Client: What surface of the target, a DUF7660 domain-containing protein from Streptomycetaceae, does this nanobody cover?

Consultant: A mostly helical face, rich in aromatic side chains and bordered by charged residues and loops. The structures and outcomes we discuss are computed predictions, and real binding may differ.

Client: Here is the target: MEERRTSEGGARYFQSISPTPDDEVRSRDELVSFVEGLREDYLRRGHEWENQTLDSFLEALAAWVHASPGWYQNFGKEPPESGDWTFLARALQAATVYE

And the starting nanobody, our first baseline: QVQLQESGGGLVQAGGSLRLSCAASGNIRRILAMGWYRQAPGKERELVAGIAIGFGTGYADSVKGRFTISRDNAKNTVYLQMNSLKPEDTAVYYCAVSQTLRGGDRIEFDYWGQGTQVTVSS

Structure prediction before any mutation:
Amino acid sequence: MEERRTSEGGARYFQSISPTPDDEVRSRDELVSFVEGLREDYLRRGHEWENQTLDSFLEALAAWVHASPGWYQNFGKEPPESGDWTFLARALQAATVYE
Amino acid sequence: QVQLQESGGGLVQAGGSLRLSCAASGNIRRILAMGWYRQAPGKERELVAGIAIGFGTGYADSVKGRFTISRDNAKNTVYLQMNSLKPEDTAVYYCAVSQTLRGGDRIEFDYWGQGTQVTVSS
Repeated sequence: MEERRTSEGGARYFQSISPTPDDEVRSRDELVSFVEGLREDYLRRGHEWENQTLDSFLEALAAWVHASPGWYQNFGKEPPESGDWTFLARALQAATVYE
Repeated sequence: QVQLQESGGGLVQAGGSLRLSCAASGNIRRILAMGWYRQAPGKERELVAGIAIGFGTGYADSVKGRFTISRDNAKNTVYLQMNSLKPEDTAVYYCAVSQTLRGGDRIEFDYWGQGTQVTVSS
């Protein structure tokens, strides 16, 4: 279903990720699918991630989670007050590139 | 070193539609966020629609349900489909992109287009 895009050569590329509709993850099963997709992206293009080690990934994850209320506000969305599948998916995806 | 070229602006009757395009070219490593801003005379520039890795899409309340942001990754191009246009949508529309995702609790855009005028007559 998802079409793969690969762009090699180093000069430029536009990262393509297969998000859920409206970038929402609404169930446990959808989160599992999202994480498996993220793992596949790492296996194919992990060298293009800004955060390629567990250490840097965890640091970025913590930083994005800390900043996330502003990101929700900027996008006109309400931040969750408790467990939220979409929030976790967003945090994991952002952690791949957040600086 | 990244150039943004907006197109698709113009004059349209209220209730009509326009599609804005923003093509990015130049020394592009990676685009992590894209947005459309607008500025009406005497007003501050406001974010209308955005798309960011790790967050997807977002819209200002005033345009939700009427505007749709989308992208074509192969062409490094972002679009803004504007439907049900109103006179208050009249503004210069600017495209912006970022090659980084940081800056605390908001997106900071690295590059800006020159703007395209959208005028909605009653």

Numbering is sequential along each chain, with no antibody scheme. Substitutions are always in the binder, and the partners they touch are the target's.

Ile51 in CDR2 grazes target Phe75, and Ile107 in CDR3 rests on Trp71 and Phe75. Would p.Ile51Thr + p.Ile107Met be a gain or a loss for binding?

Consultant: Neither one, as predicted. The mutant has no reliable pose, so contacts cannot explain this. The baseline stays.

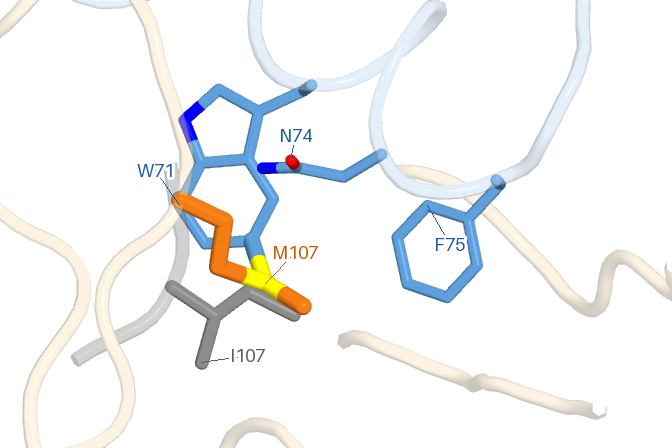
Close-up of p.Ile107Met with target Trp71, Asn74 and Phe75, showing the old side chain in gray, the new in orange and target residues in blue. Each close-up shows one of several predicted models, with close polar atoms joined by dashes; the discussion ignores those that don't recur across predictions.

Client: Phe55 in CDR2 lies against target Trp64, Trp71, Tyr72, Phe75, Lys77 and Arg90. Would p.Ile51Asn + p.Phe55Val help or hurt?

Consultant: Help greatly, in the prediction, and this becomes the baseline. The pose shifts. Val55 keeps the aromatic partners and hydrogen-bonds through its backbone to Lys77 and Arg90, while Asn51 meets target Ile17 and Pro19. Binder Leu101 also reaches Trp64. A smaller hydrophobe may seat better, though this pair cannot apportion the credit.

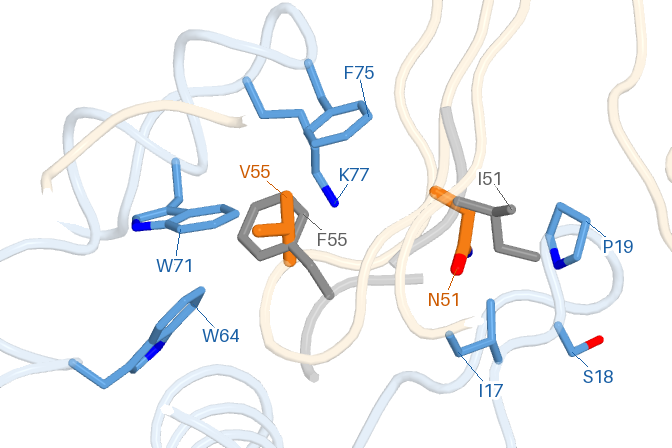
p.Ile51Asn + p.Phe55Val with target Ile17, Pro19, Trp64, Trp71 and Phe75.

Client: With Val55 in that aromatic cluster, is p.Val55Gly enhancing, neutral or detrimental?

Consultant: Strongly detrimental to predicted affinity, with no dependable pose. Removing the side chain probably empties the pocket and loosens the loop.

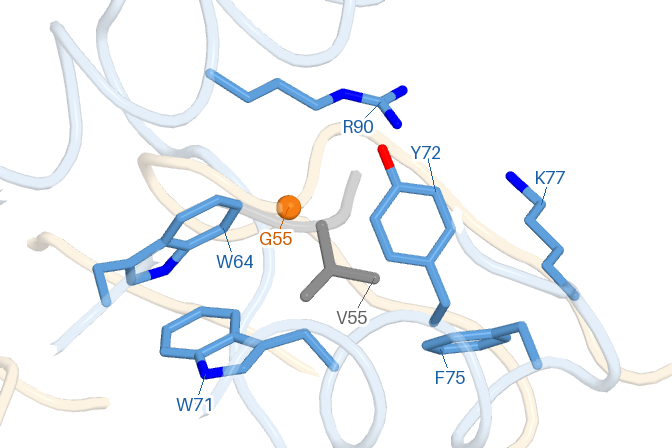
p.Val55Gly with target Trp64, Trp71, Tyr72 and Phe75.

Client: In CDR3, Thr100 brushes target Glu99, and the Gly104 backbone bonds to Trp71 and Tyr98. Which way does affinity move with p.Thr100Arg + p.Gly104Ser?

Consultant: Upward, as modelled, and both are carried forward. Arg100 forms a salt bridge with Glu99, while Ser104 only skims Ala67, Trp71 and Tyr98. The charge pairing is a plausible cause, but is not isolated.

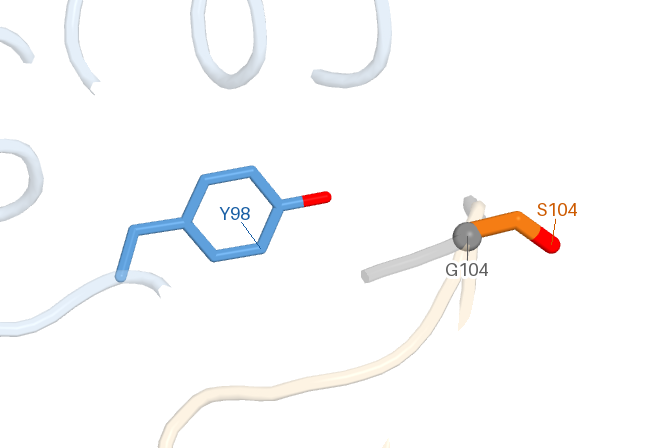
p.Gly104Ser beside target Tyr98.

Client: In CDR2, Gly50 grazes target Phe75, and Ile53 contacts Ile17, Gln93 and Ala94. Is p.Gly50Val + p.Ile53Ser a gain or a loss?

Consultant: A large predicted loss, without a trustworthy pose. Serine may give up useful nonpolar contact, or valine may crowd the loop's base.

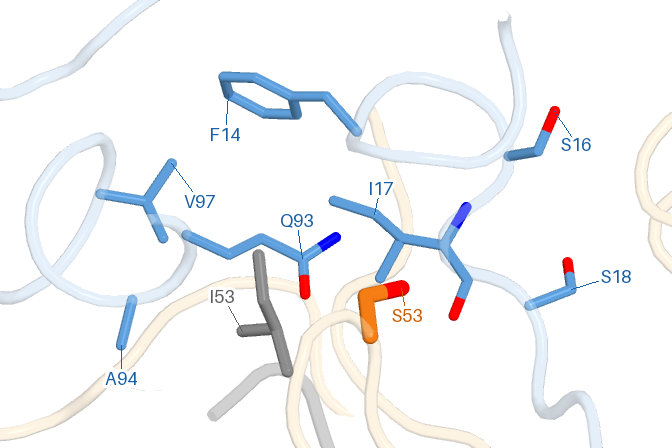
p.Ile53Ser, overlaid on the baseline pose, with target Ile17, Gln93, Ala94 and Val97.

Client: Arg30 in CDR1 bonds to the backbone of target Glu48 and pairs with Glu50, while Val55 occupies the aromatic pocket. Would p.Arg30His + p.Val55Asp help or hurt?

Consultant: It is expected to hurt badly, and no convincing pose emerges. Burying a carboxylate among aromatic rings is probably costly, and histidine may also forfeit the salt bridge.

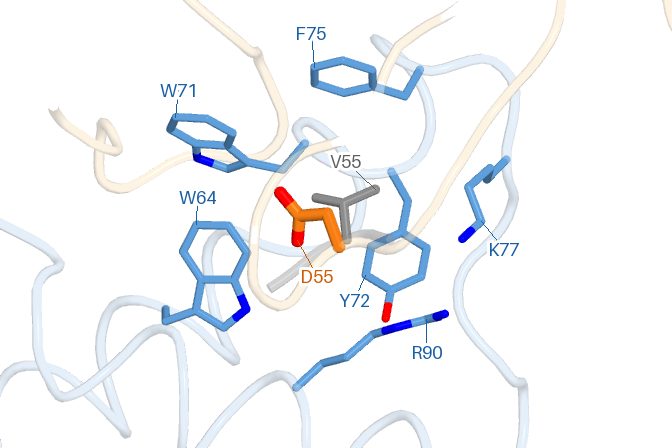
p.Val55Asp, overlaid on the baseline pose, with target Trp64, Trp71, Tyr72 and Phe75.

Client: Leu101 in CDR3 touches target Trp64, Trp71, Ala94, Val97 and Tyr98, and Arg106 brushes Trp71 and Asn74. How would you classify p.Leu101Ile + p.Arg106Asn?

Consultant: Neutral, by prediction, so the baseline stands. Ile101 retains Trp71, Tyr98 and a backbone bond to Glu99 but loses its other partners. Asn106 hydrogen-bonds to Asn74, perhaps compensating.

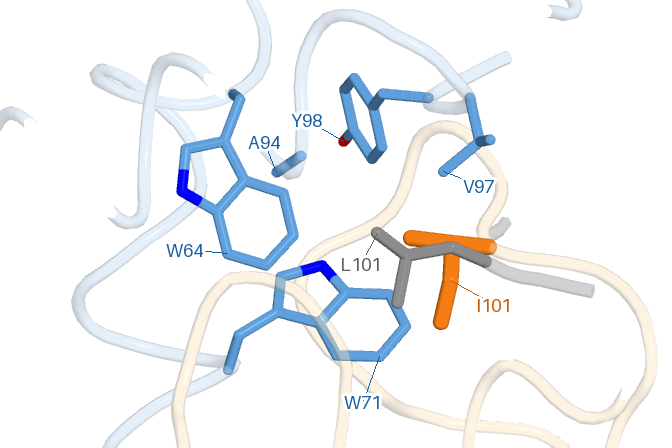
p.Leu101Ile with target Trp64, Trp71, Ala94, Val97 and Tyr98.

Client: Asn51 rests on target Pro19, and Gly56 in CDR2 skims Asp23, Lys77 and Arg90. Which way does affinity go with p.Asn51Trp + p.Gly56Tyr?

Consultant: Nowhere; predicted affinity stays about level, and neither is kept. Trp51 makes only glancing contacts. Tyr56 lies against Arg90 and hydrogen-bonds to Gln93, but binder Val55 loses its bond to Arg90. Both positions seem to have room for bulk.

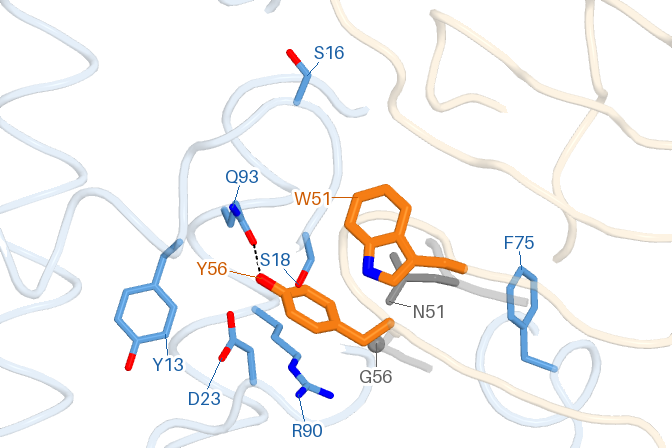
p.Asn51Trp + p.Gly56Tyr with target Ser16, Ser18, Phe75, Arg90 and Gln93.

Client: The backbone of Gly54 in CDR2 bonds to target Tyr72, and Ile107 sits on Trp71 and Phe75. Gain or loss for p.Gly54Ala + p.Ile107Val?

Consultant: A heavy computed loss. Val107 keeps the same partners. Ala54 meets Trp64, Arg90 and Ala94, but the Tyr72 bond disappears, as does binder Thr57's bond to Lys77. Even a methyl may disturb this turn, though Val107 could contribute.

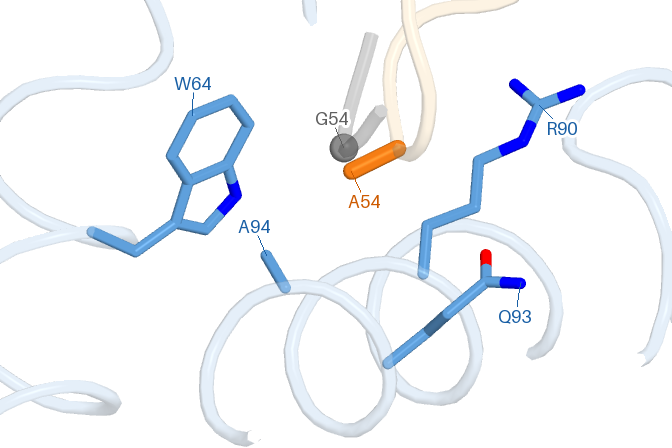
p.Gly54Ala with target Trp64, Arg90, Gln93 and Ala94.

Client: Gly103 in CDR3 bonds through its backbone to target Tyr98, as Gly54 does to Tyr72. Would p.Gly54Asp + p.Gly103Gln help or hurt?

Consultant: Hurt considerably, the prediction says. Gln103 lies against Tyr98 and Glu99. Asp54 contacts Trp71 and hydrogen-bonds to Trp64, while binder Val55 and Leu101 both lose Trp64. The new side chain at 54 may displace better-suited neighbours.

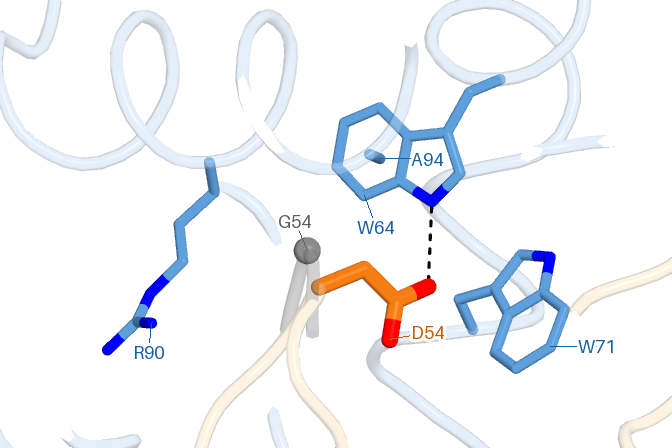
p.Gly54Asp with target Trp64, Trp71, Arg90 and Ala94.

Client: How would you classify p.Gly54Trp alone, at that same Tyr72-bonded position?

Consultant: Severely detrimental, as modelled. Trp54 contacts target Trp64 and Trp71, but binder Val55 and Leu101 again lose Trp64, and Arg30 loses its salt bridge. Small, charged and large replacements all accompany losses, suggesting that this turn needs glycine's minimal size or backbone freedom.

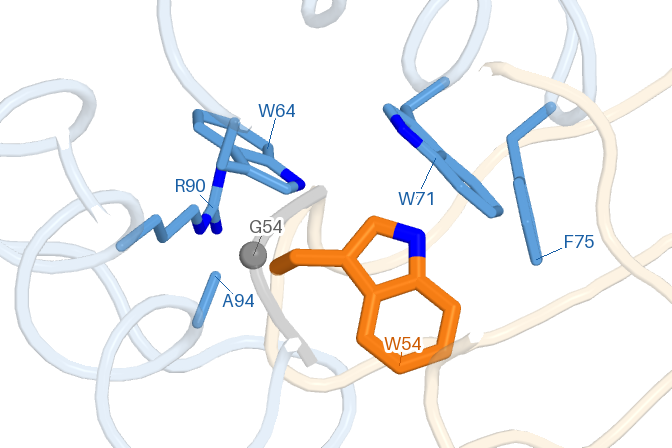
p.Gly54Trp with target Trp64, Trp71, Phe75, Arg90 and Ala94.

Client: Val55 still touches target Trp64, Trp71, Tyr72 and Phe75. Where does the reversion p.Val55Phe send affinity?

Consultant: Sharply downward, by prediction. Phe55 holds only Trp71 and Phe75, and binder Leu101 loses Trp64 and Ala94. This isolates valine's advantage over the original residue: the ring is probably too bulky to let both loops settle.

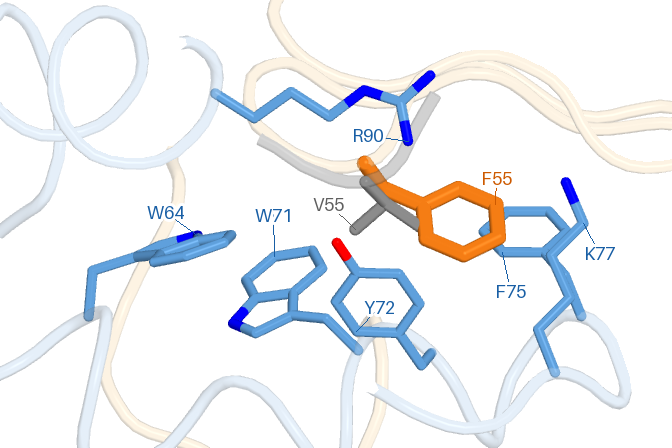
p.Val55Phe with target Trp64, Trp71, Tyr72 and Phe75.

Client: Gly56 has only glancing contact with target Asp23, Lys77 and Arg90. Would p.Gly56Pro be a gain or a loss?

Consultant: A predicted gain, and it joins the baseline. Pro56 nestles against Tyr72, Lys77 and Arg90, and binder Ile107 gains a backbone bond to Asn74. Val55 gives up its backbone bonds, so added packing and a stiffer loop presumably outweigh them.

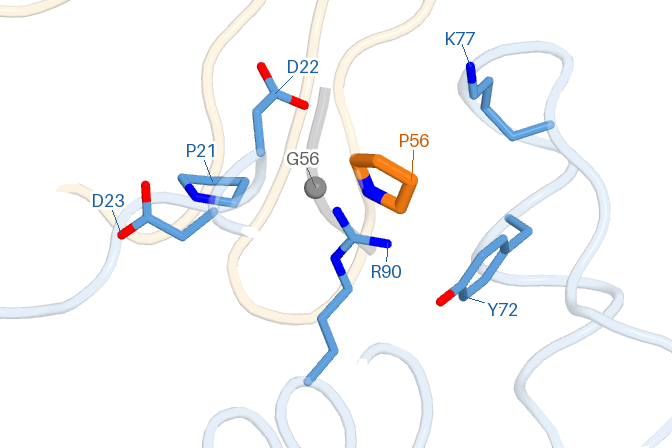
p.Gly56Pro with target Asp23, Tyr72, Lys77 and Arg90.

Client: Asn51 now rests on target Pro21. Asp105 in CDR3 touches Gly70, with a backbone bond to Asn74. Does p.Asn51Thr + p.Asp105His help or hurt?

Consultant: It is predicted to hurt. His105 keeps those contacts and adds Trp71, and Thr51 meets Pro19 instead. Binder Thr57 loses its bonds to Asp22, and Ser104 its bond to Tyr98. Those losses may explain it, but neither substitution can be singled out.

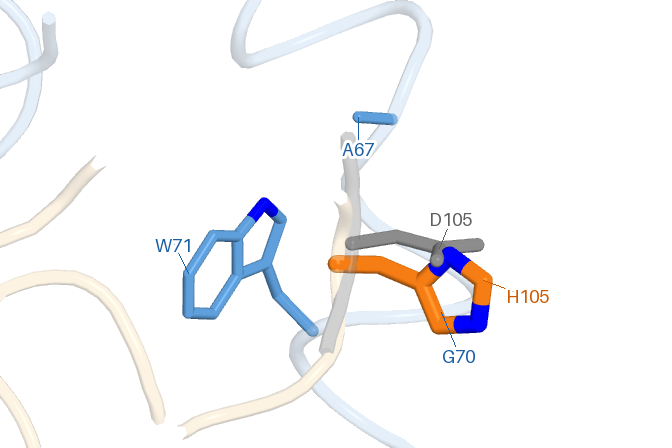
p.Asp105His with target Ala67, Gly70 and Trp71.

Client: Arg100 pairs with target Glu99, and Ser104 bonds through its backbone to Tyr98. Is p.Arg100Asn + p.Ser104Trp enhancing, neutral or detrimental?

Consultant: Detrimental, in the model. The Trp104 backbone bonds to Trp71 and Tyr98, while Asn100 hardly reaches Glu99. Binder Arg102 takes over the salt bridge, perhaps imperfectly, although tryptophan's bulk could also be responsible.

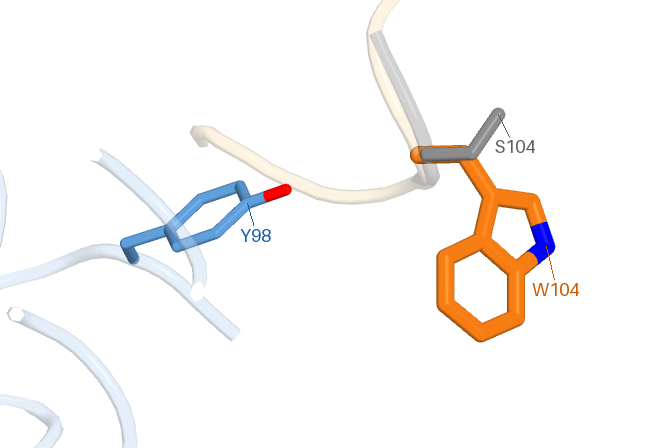
p.Ser104Trp beside target Tyr98.

Client: With Val55 among the same aromatics and Pro56 beside it, which direction does affinity take with p.Val55Tyr?

Consultant: Steeply downward, as computed. The pose shifts: Tyr55 hydrogen-bonds to target Trp64 and touches Trp71, but loses Tyr72 and Phe75, and binder Leu101 comes off Trp71. Like phenylalanine, it seems too large.

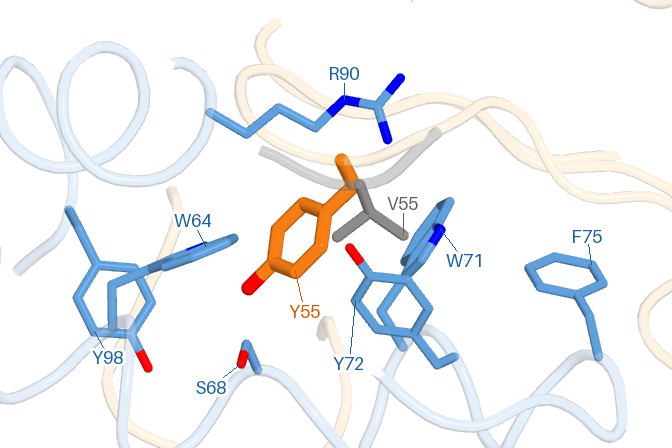
p.Val55Tyr with target Trp64, Trp71, Tyr72 and Phe75.

Client: Pro56 contacts target Tyr72, Lys77 and Arg90, and Gly58 in CDR2 grazes Phe75 and Lys77. Gain or loss with p.Pro56Thr + p.Gly58Ser?

Consultant: A large predicted loss. Ser58 touches Phe75 and bonds to its backbone, but Thr56 retains only Lys77, and binder Leu101 loses Ala94 and Val97. Giving up proline's fit may matter, though serine could share the blame.

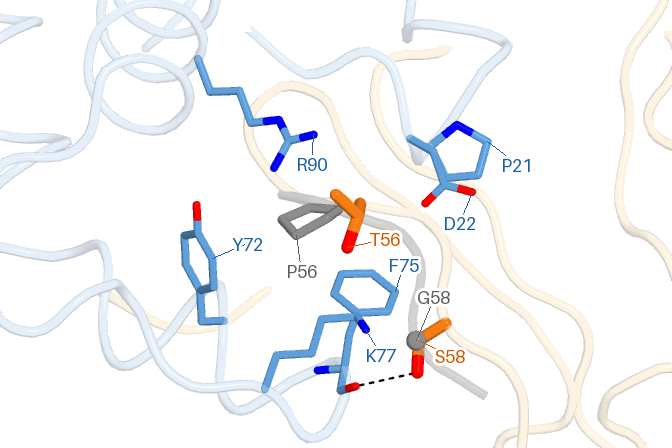
p.Pro56Thr + p.Gly58Ser with target Tyr72, Phe75, Lys77 and Arg90.

Client: Which design is best overall?

Consultant: The one carrying p.Ile51Asn + p.Phe55Val + p.Gly56Pro + p.Thr100Arg + p.Gly104Ser. It is predicted to bind far better than the start, with a confidently modelled interface.

Its sequence is: QVQLQESGGGLVQAGGSLRLSCAASGNIRRILAMGWYRQAPGKERELVAGNAIGVPTGYADSVKGRFTISRDNAKNTVYLQMNSLKPEDTAVYYCAVSQRLRGSDRIEFDYWGQGTQVTVSS

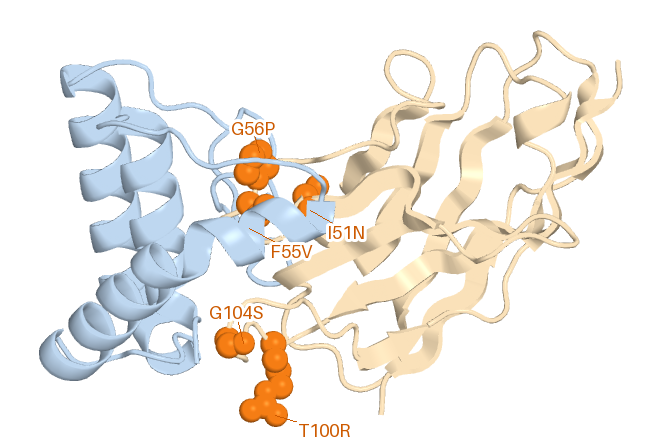
The whole final complex, with the target in pale blue, the binder in pale orange and side chains that differ from the start as orange spheres.

Client: So what does this target want from a binder?

Consultant: The predictions favor compact hydrophobes against its aromatic face. In CDR2, that means Val55 among target Trp64, Trp71, Tyr72 and Phe75, flanked by side-chain-free Gly54 and by Pro56, which meets Tyr72, Lys77 and Arg90. Binder Ile53 covers Gln93 and Val97, and Thr57 hydrogen-bonds to Asp22 and Lys77.

In CDR3, they favor an aliphatic residue at 101 against target Trp71 and Tyr98, backbone bonds to Tyr98 and Asn74, and probably arginine at 100 opposite Glu99, though that was never changed alone. They disfavor any tested side chain at 54, and aromatic rings, glycine or probably negative charge at 55. New contacts offer little when they displace neighbouring residues from the target.